Editing a minibinder against a DUF1330 domain-containing protein from Gammaproteobacteria

Target sequence: MKALMIIQASITDLEKFKAYSAKAPSVVQQFGGKYVCIRTESEQLEGDNDSRKIVISEWPSMDAARKFWHSHEYQEIKKLRKDAATINVYLVEKN

Starting binder sequence: SREALRRFARRMARQIIKYVRERGRELTLDDLDYENIDSLYILALNAVLPKMNPEEKDVYYNDDYDDIIYSTIDVLREILGAQ

A model of the two together, with the target as the first chain:
Amino acid sequence: MKALMIIQASITDLEKFKAYSAKAPSVVQQFGGKYVCIRTESEQLEGDNDSRKIVISEWPSMDAARKFWHSHEYQEIKKLRKDAATINVYLVEKN
Amino acid sequence: SREALRRFARRMARQIIKYVRERGRELTLDDLDYENIDSLYILALNAVLPKMNPEEKDVYYNDDYDDIIYSTIDVLREILGAQ
């Protein structure tokens, strides 16, 4: 069963976040992930106002996504976005 | 080098056009703002990263990110303007 990693982000320091953006795709690819949506046009249809941008990546399994998230490689580049965005990250199994 | 950056930008530009076409769209000159191309560039990397040669890896890992995006935009403008 494939998995989706769903990120809601509001960038607060664009230059720091670009440093992360420059490196993250290579680590995603290294662990078998692919980006599906990157800050594409979105519309909030219901709920409290939330202007955060949405990023979705697809993974071959929940385990692959977990291995990516907890990898040394990802945790090192994650430091590049420290204090550069407010982020929620969800991992869901695709059925 | 400038030549290596331009070559990588051209590969990325071609992949972005292909990506958009595969989804039933055509990229236009009005689509070439930084925010839109930055997003399409990252999506295009899904296909490019597994196949990069050493020169492309050097550009990807070592050149300035904004220089890469703006070079990709410049190449896209050139390609689309010639159509």

All structures and binding effects described here were predicted by computation, and none was measured.

1. The starting binder, the first baseline, was edited from Ile42 to Glu, Leu45 to Met and Asp66 to Glu. Ile42 had packed against target Pro25, Tyr35 and Ile38, Leu45 against target Pro25, and Asp66 had formed a salt bridge with target Lys18. So edited, the binder was predicted to bind far less strongly. No reliable pose emerged, possibly because burying a carboxylate among nonpolar side chains is costly.

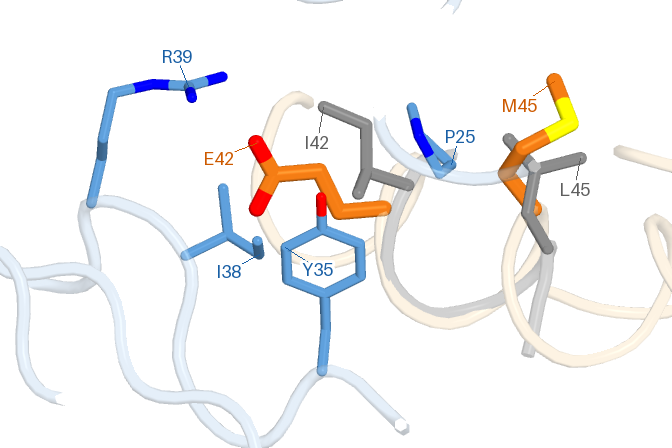
Ile42 to Glu and Leu45 to Met, overlaid on the baseline pose near target Pro25, Tyr35 and Ile38, with old side chains gray, new ones orange and target residues blue. The close-ups each come from a single predicted structure, whose polar contacts are dashed; the discussion ignores those that don't recur across predictions.

2. Binder Glu35, which had no steady contact, went to Asp, and Tyr60 went to Met. Tyr60 had hydrogen-bonded to the backbone of target Ala22 and Ser26. After these edits, predicted binding was much looser. Met60 only grazed those residues, and binder Ser39, Pro50 and Tyr61 lost their packing. The missing hydroxyl may have helped hold the interface in place.

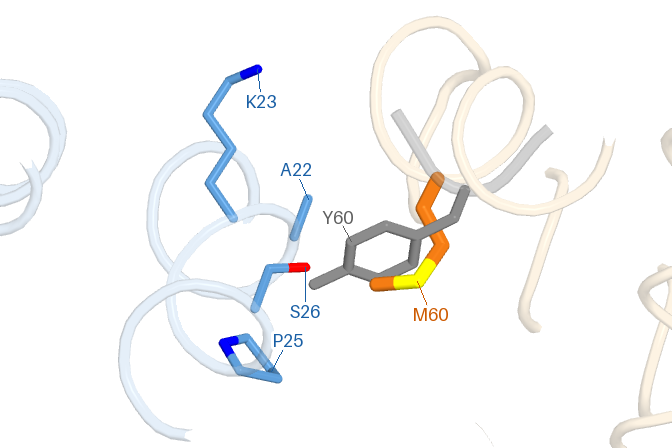
Tyr60 to Met beside target Ala22, Lys23, Pro25 and Ser26.

3. The binder edits were Glu35 to Ile, Asp38 to Tyr and Tyr65 to Phe. Asp38 had formed a salt bridge with target Arg39, and Tyr65 had rested on target Ser21 and Ala22. Computed affinity moved downward. Ile35 reached target Thr40 and Tyr38 hydrogen-bonded to target Ser21, but Phe65 kept only Ala22. The salt bridge and the hydrogen bonds of binder Ser39 vanished, and the gains apparently did not compensate.

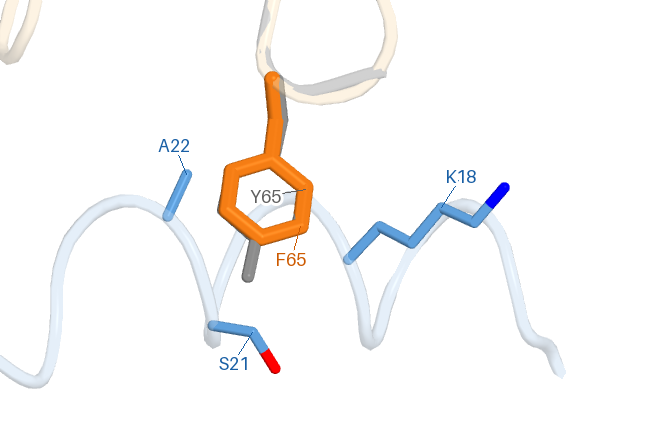
Tyr65 to Phe beside target Lys18, Ser21 and Ala22.

4. Binder Ser39 went to Gln, Leu43 to Arg and Leu45 to Phe. Ser39 had hydrogen-bonded to target Arg39 and the backbone of target Ile38. Leu43 had lain against target Tyr35, Val36 and Ile38, and Leu45 against target Pro25. This design was expected to bind far less strongly. Its placement was uncertain, perhaps because a charge and extra bulk fitted the nonpolar surface poorly.

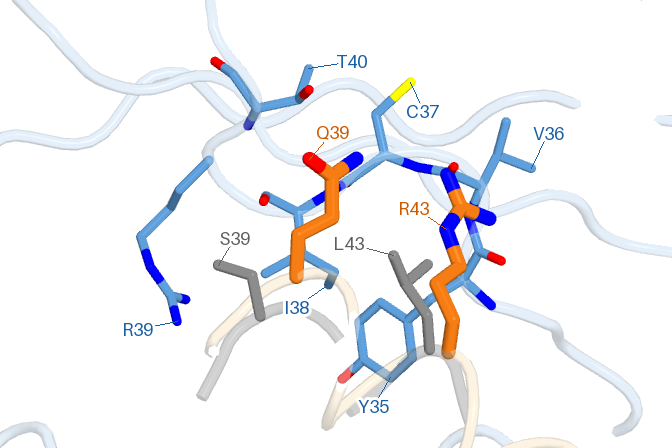
Leu43 to Arg and Ser39 to Gln, overlaid on the baseline pose near target Tyr35, Val36, Ile38 and Arg39.

5. Binder Glu35 went to Ala and Asp66 to Gln. Only Asp66 had steady contacts, pairing with target Lys18 while lying near the like-charged target Glu15. Afterward, modelled binding was much looser, with no dependable pose. A neutral amide would relieve the repulsion but forfeit the salt bridge, which may have mattered more.

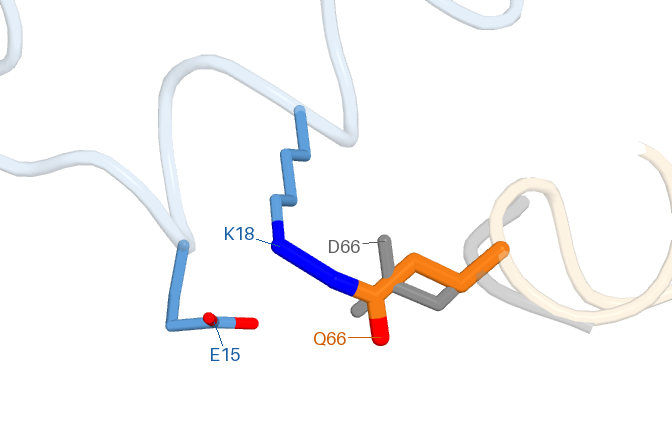
Asp66 to Gln beside target Glu15 and Lys18.

6. The binder edits were Leu43 to Phe, Leu45 to Ala and Leu49 to Ala. Leu43 had covered the target strand around Val36, Leu45 had touched target Pro25, and Leu49 had spanned target Pro25, Ser26 and Gln29. Predicted affinity fell sharply, and the binder found no clear position. The alanines probably left the target helix uncovered, while the ring may have crowded the strand.

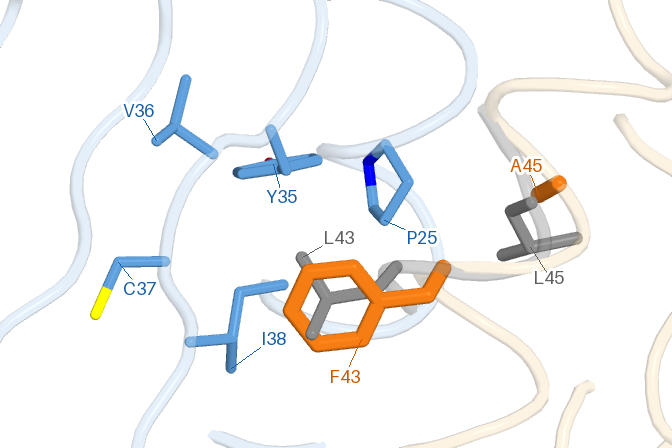
Leu43 to Phe and Leu45 to Ala near target Pro25, Tyr35, Val36 and Ile38.

7. Binder Glu35 went to Asp, Leu49 to Lys and Tyr60 to Trp. The latter two had both packed against target Ser26, with Tyr60 also bonding to the helix backbone. The design was predicted to bind far less strongly, and no trustworthy complex formed. Lysine added charge at a packing site, and tryptophan probably could not reproduce tyrosine's hydrogen bonding.

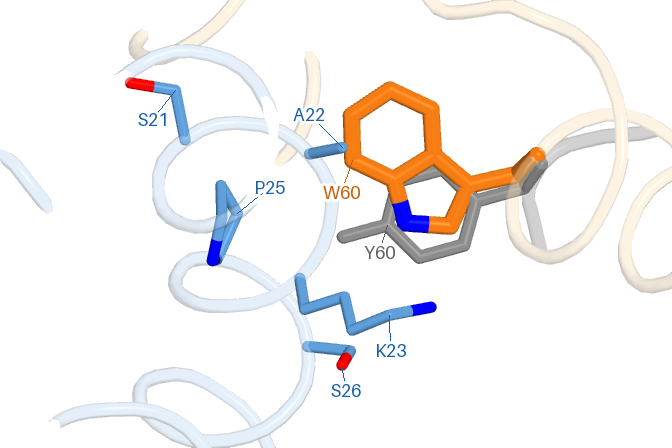
Tyr60 to Trp, overlaid on the baseline pose near target Ala22, Pro25 and Ser26.

8. Binder Ile42 went to Lys and Leu45 to Val. Both had touched target Pro25, and Ile42 also target Tyr35 and Ile38. After these edits, computed binding was much looser, without a settled pose. Together with design 1, this suggested that neither charge suited position 42, although Leu45 changed both times.

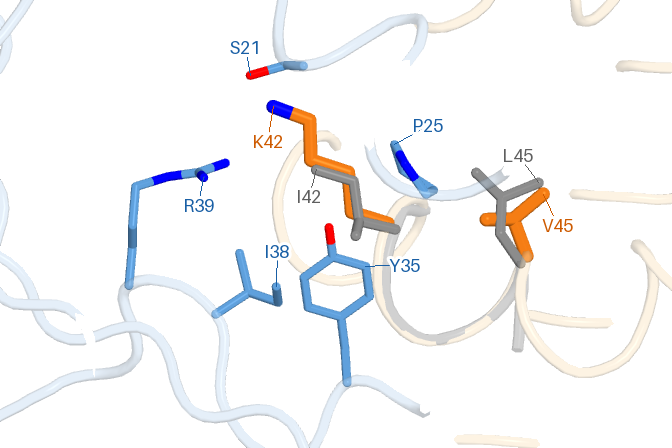
Ile42 to Lys and Leu45 to Val, overlaid on the baseline pose near target Pro25, Tyr35 and Ile38.

9. The binder edits were Leu43 to Glu, Asn46 to Arg and Tyr65 to His. Leu43 and Asn46 had packed along the target strand, where Asn46 hydrogen-bonded to the Tyr35 backbone; Tyr65 had covered target Ser21 and Ala22. Predicted affinity dropped steeply. The pose was unresolved, plausibly because two charged side chains disrupted the close fit along the strand.

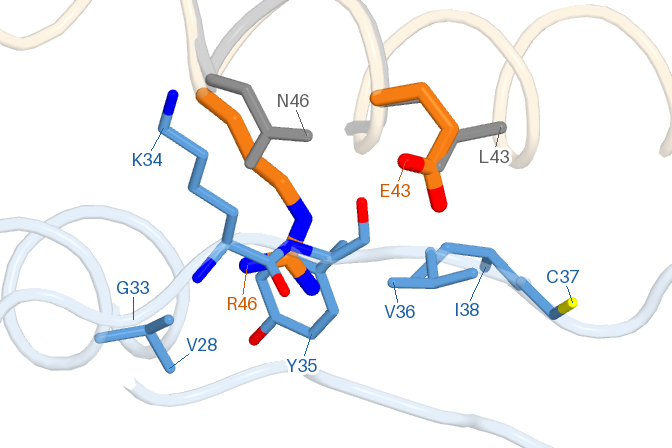
Asn46 to Arg and Leu43 to Glu, overlaid on the baseline pose near target Lys34, Tyr35 and Val36.

10. Binder Leu43 went to Val, Leu49 to Ser and Pro50 to Gln. Leu43 had met the target strand, while Leu49 and Pro50 had both touched target Gln29. The design was expected to bind far less strongly. No convincing pose remained; shortening both leucines probably removed packing on strand and helix alike.

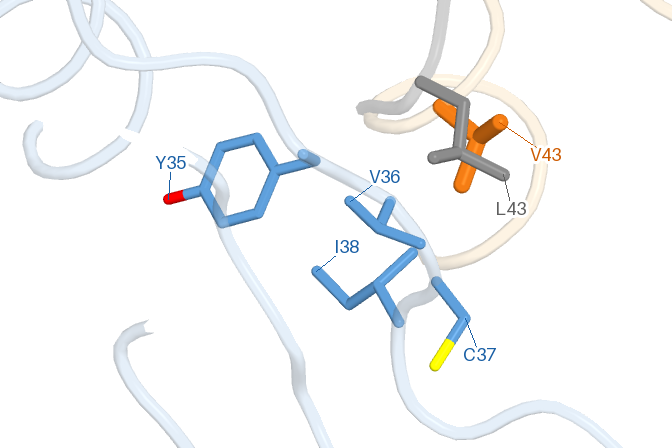
Leu43 to Val beside target Tyr35, Val36, Cys37 and Ile38.

11. Binder Asp38, the partner of target Arg39, went to Trp, and Tyr65, which lay over target Ser21 and Ala22, went to Ala. Modelled binding became much looser, and the binder could not be placed reliably. Added bulk at one position and a lost aromatic surface at the other could each have contributed.

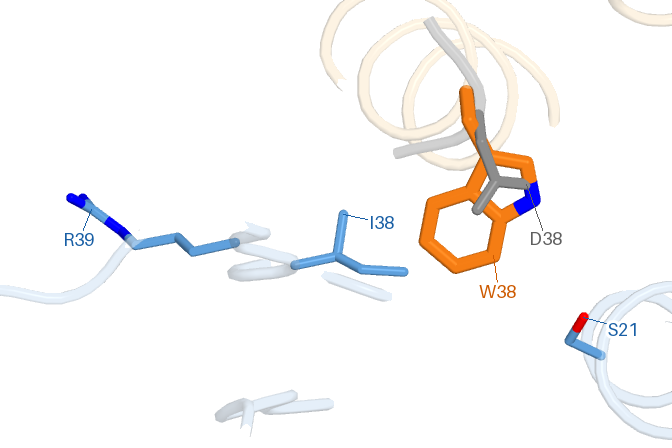
Asp38 to Trp near target Ser21, Ile38 and Arg39.

12. The binder edits were Leu43 to Val, Leu49 to Gln and Tyr61 to Val. Leu43 had packed on the target strand, and the other two on target Ser26. Computed affinity moved far downward, leaving the pose in doubt. As in design 10, a shorter residue 43 and a polar residue 49 probably weakened hydrophobic packing.

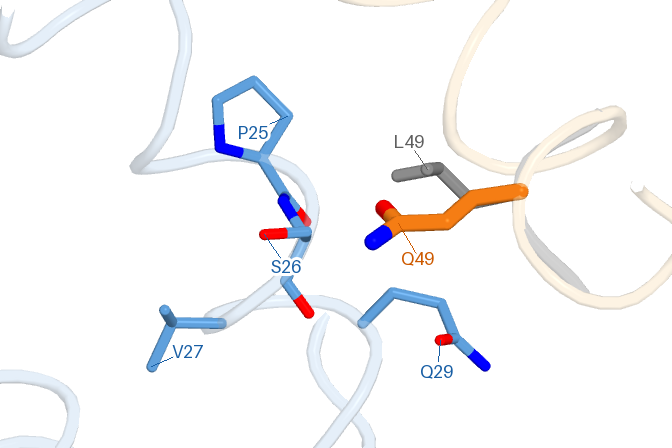
Leu49 to Gln, overlaid on the baseline pose near target Pro25, Ser26 and Gln29.

13. Binder Leu49 went to Phe, Pro50 to Met and Tyr65 to Phe. The first two had shared target Gln29, and Tyr65 had touched target Ser21 and Ala22. The design was predicted to bind far less strongly, with no credible pose. All three replacements were nonpolar, so shape, or proline's restraint on the loop, may have mattered.

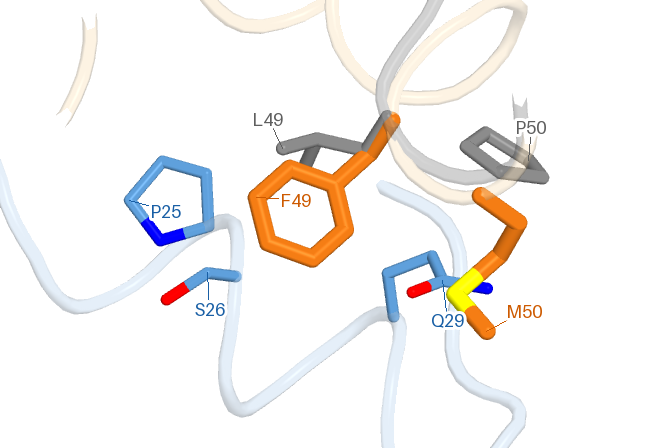
Leu49 to Phe and Pro50 to Met, overlaid on the baseline pose near target Pro25, Ser26 and Gln29.

14. Binder Ser39 went to Ala and Tyr61 to Asp. Ser39 had packed on target Ile38 and hydrogen-bonded to its backbone and to target Arg39; Tyr61 had touched target Ser26. After these edits, predicted binding was tighter, and this design became the baseline. Ala39 kept the packing, Asp61 brushed target Lys23, and binder Glu35 gained a backbone hydrogen bond with target Arg39. Alanine's preference for helices or aspartate's attraction to lysine may have helped, but neither was tested alone.

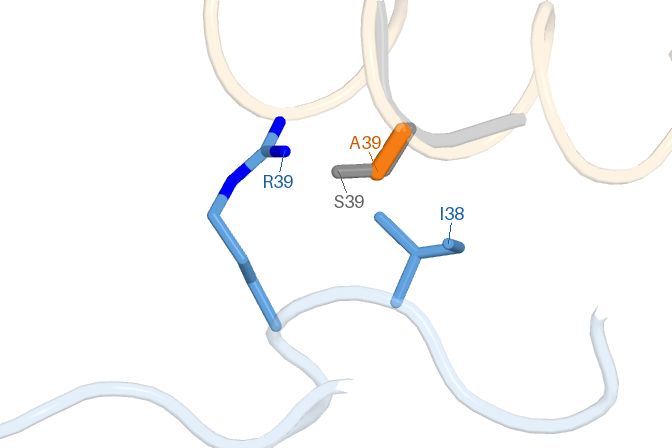
Ser39 to Ala beside target Ile38 and Arg39.

15. On the new baseline, binder Glu35 went to Gln, Leu43 to Trp and Tyr60 to Trp. Glu35 had bonded to target Arg39, Leu43 had covered the target strand, and Tyr60 had bonded to the target helix. Predicted affinity fell steeply. No stable placement was found, perhaps because the large indole rings did not fit.

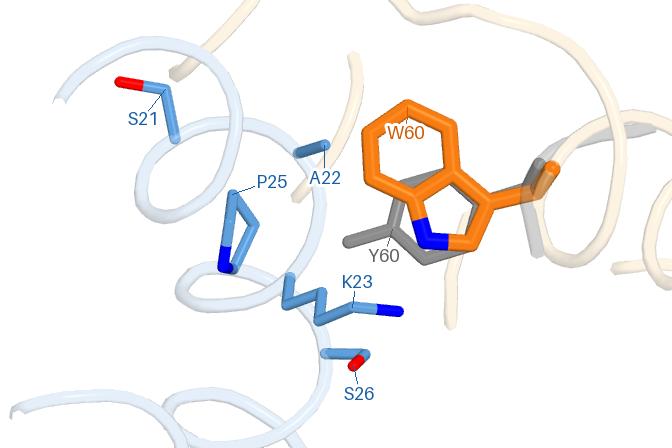
Tyr60 to Trp, overlaid on the baseline pose near target Ala22, Pro25 and Ser26.

16. Binder Leu43 went to Met and Tyr60 to Thr. Leu43 had packed on target Tyr35, Val36 and Ile38, and Tyr60 had bonded to target Ala22 and Ser26. The design was expected to bind far less strongly, and its pose was indeterminate. Threonine retained a hydroxyl but was probably too short to reach the target backbone, and methionine lacked leucine's branching.

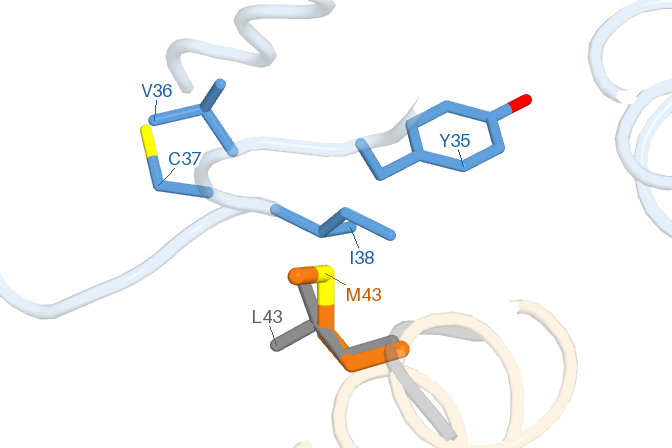
Leu43 to Met beside target Tyr35, Val36, Cys37 and Ile38.

17. The binder edits were Met12 to Leu, Asp38 to Glu and Thr72 to Ile. Only Asp38 had a steady contact, its salt bridge to target Arg39. Afterward, computed binding was tighter, and this design became the baseline. Glu38 merely grazed target Ser21, and Leu12 and Ile72 made no steady contact. Binder Tyr34 left target Lys18, and binder Glu35 lost its hydrogen bond. The contacts did not explain the gain; better packing within the binder was one possibility.

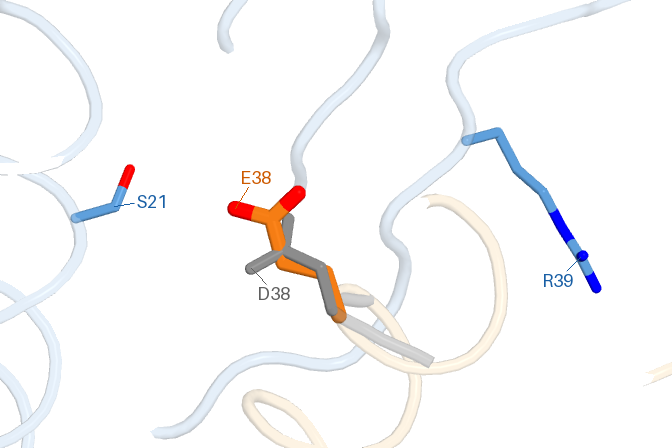
Asp38 to Glu near target Ser21 and Arg39.

18. Binder Glu35, now in faint contact with target Thr40, went to Tyr, and Asn46 went to Asp. Asn46 had packed on target Lys34 and hydrogen-bonded to the backbone of target Tyr35. Modelled affinity moved downward. The new tyrosine packed on Thr40 and Asp46 stayed against Lys34, but the hydrogen bond disappeared. Aspartate lacks asparagine's amide donor, a plausible source of the loss.

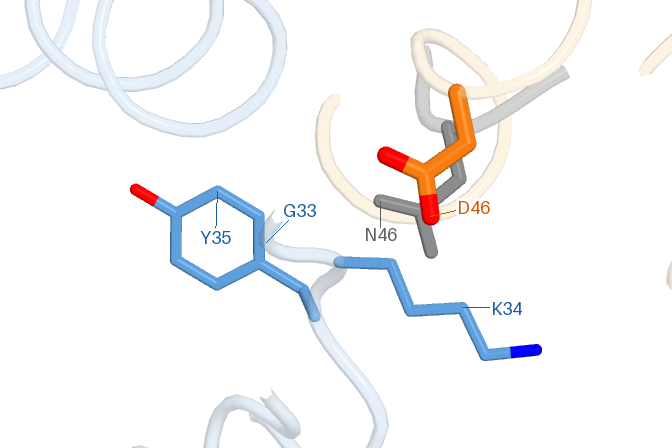
Asn46 to Asp beside target Gly33, Lys34 and Tyr35.

19. Binder Glu35 went to Arg, Ile42 to Glu and Tyr60 to Asp. Glu35 had skimmed target Thr40, Ile42 had packed on target Tyr35 and Ile38, and Tyr60 had bonded to the target helix. The design was predicted to bind far less strongly. It had no reliable pose, probably because carboxylates could replace neither the nonpolar packing nor the hydrogen-bond donor.

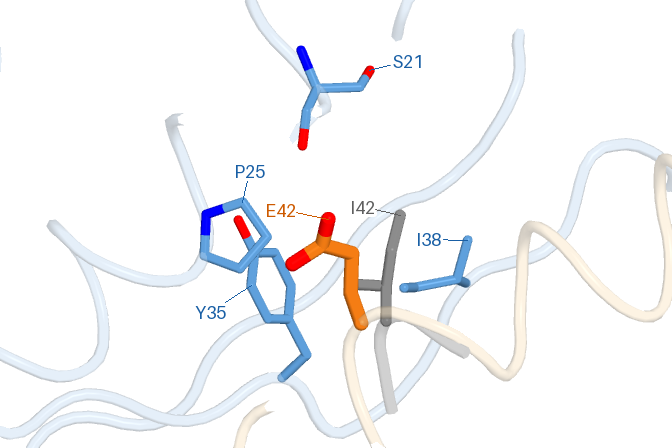
Ile42 to Glu, overlaid on the baseline pose near target Pro25, Tyr35 and Ile38.

Design 17 was the best overall, carrying Met12 to Leu, Asp38 to Glu, Ser39 to Ala, Tyr61 to Asp and Thr72 to Ile. It was predicted to bind far better than the starting binder, through a confidently modelled interface.

Final binder sequence: SREALRRFARRLARQIIKYVRERGRELTLDDLDYENIEALYILALNAVLPKMNPEEKDVYDNDDYDDIIYSIIDVLREILGAQ

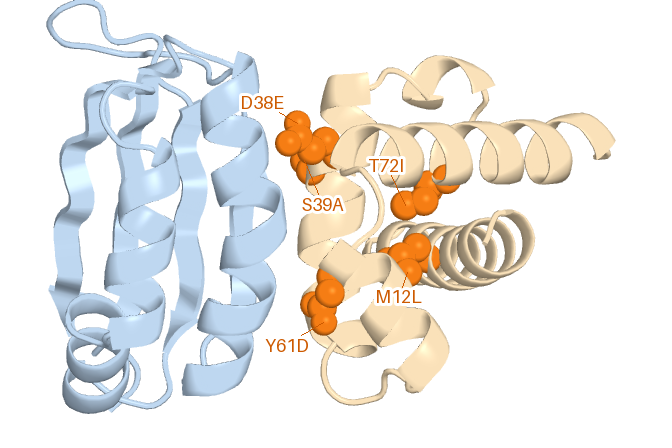
The final complex, with the target pale blue, the binder pale orange and side chains differing from the start as orange spheres.

The predictions favored a binder that covered both the target's helix and its neighboring strands. On the strands, binder Ala39, Ile42 and Leu43 supplied aliphatic packing around target Tyr35, Val36 and Ile38, and Asn46 supplied an amide for the Tyr35 backbone. On the helix, binder Leu45, Leu49 and Pro50 covered target Pro25, Ser26 and Gln29. Binder Tyr60 offered a long-reaching hydroxyl to the target backbone, Tyr65 an aromatic surface to target Lys18, Ser21 and Ala22, and Asp66 a negative charge to Lys18.

Because edits always came in groups, these individual roles remained inferences. The predictions argued against charging or resizing binder positions 42, 43, 45 and 49, replacing Tyr60 or Tyr65, or giving up the Asn46 hydrogen bond or Asp66 salt bridge. They favored making changes at the rim and away from the interface, where the Asp38 salt bridge, Ser39 hydrogen bonds and Tyr61 ring all appeared dispensable.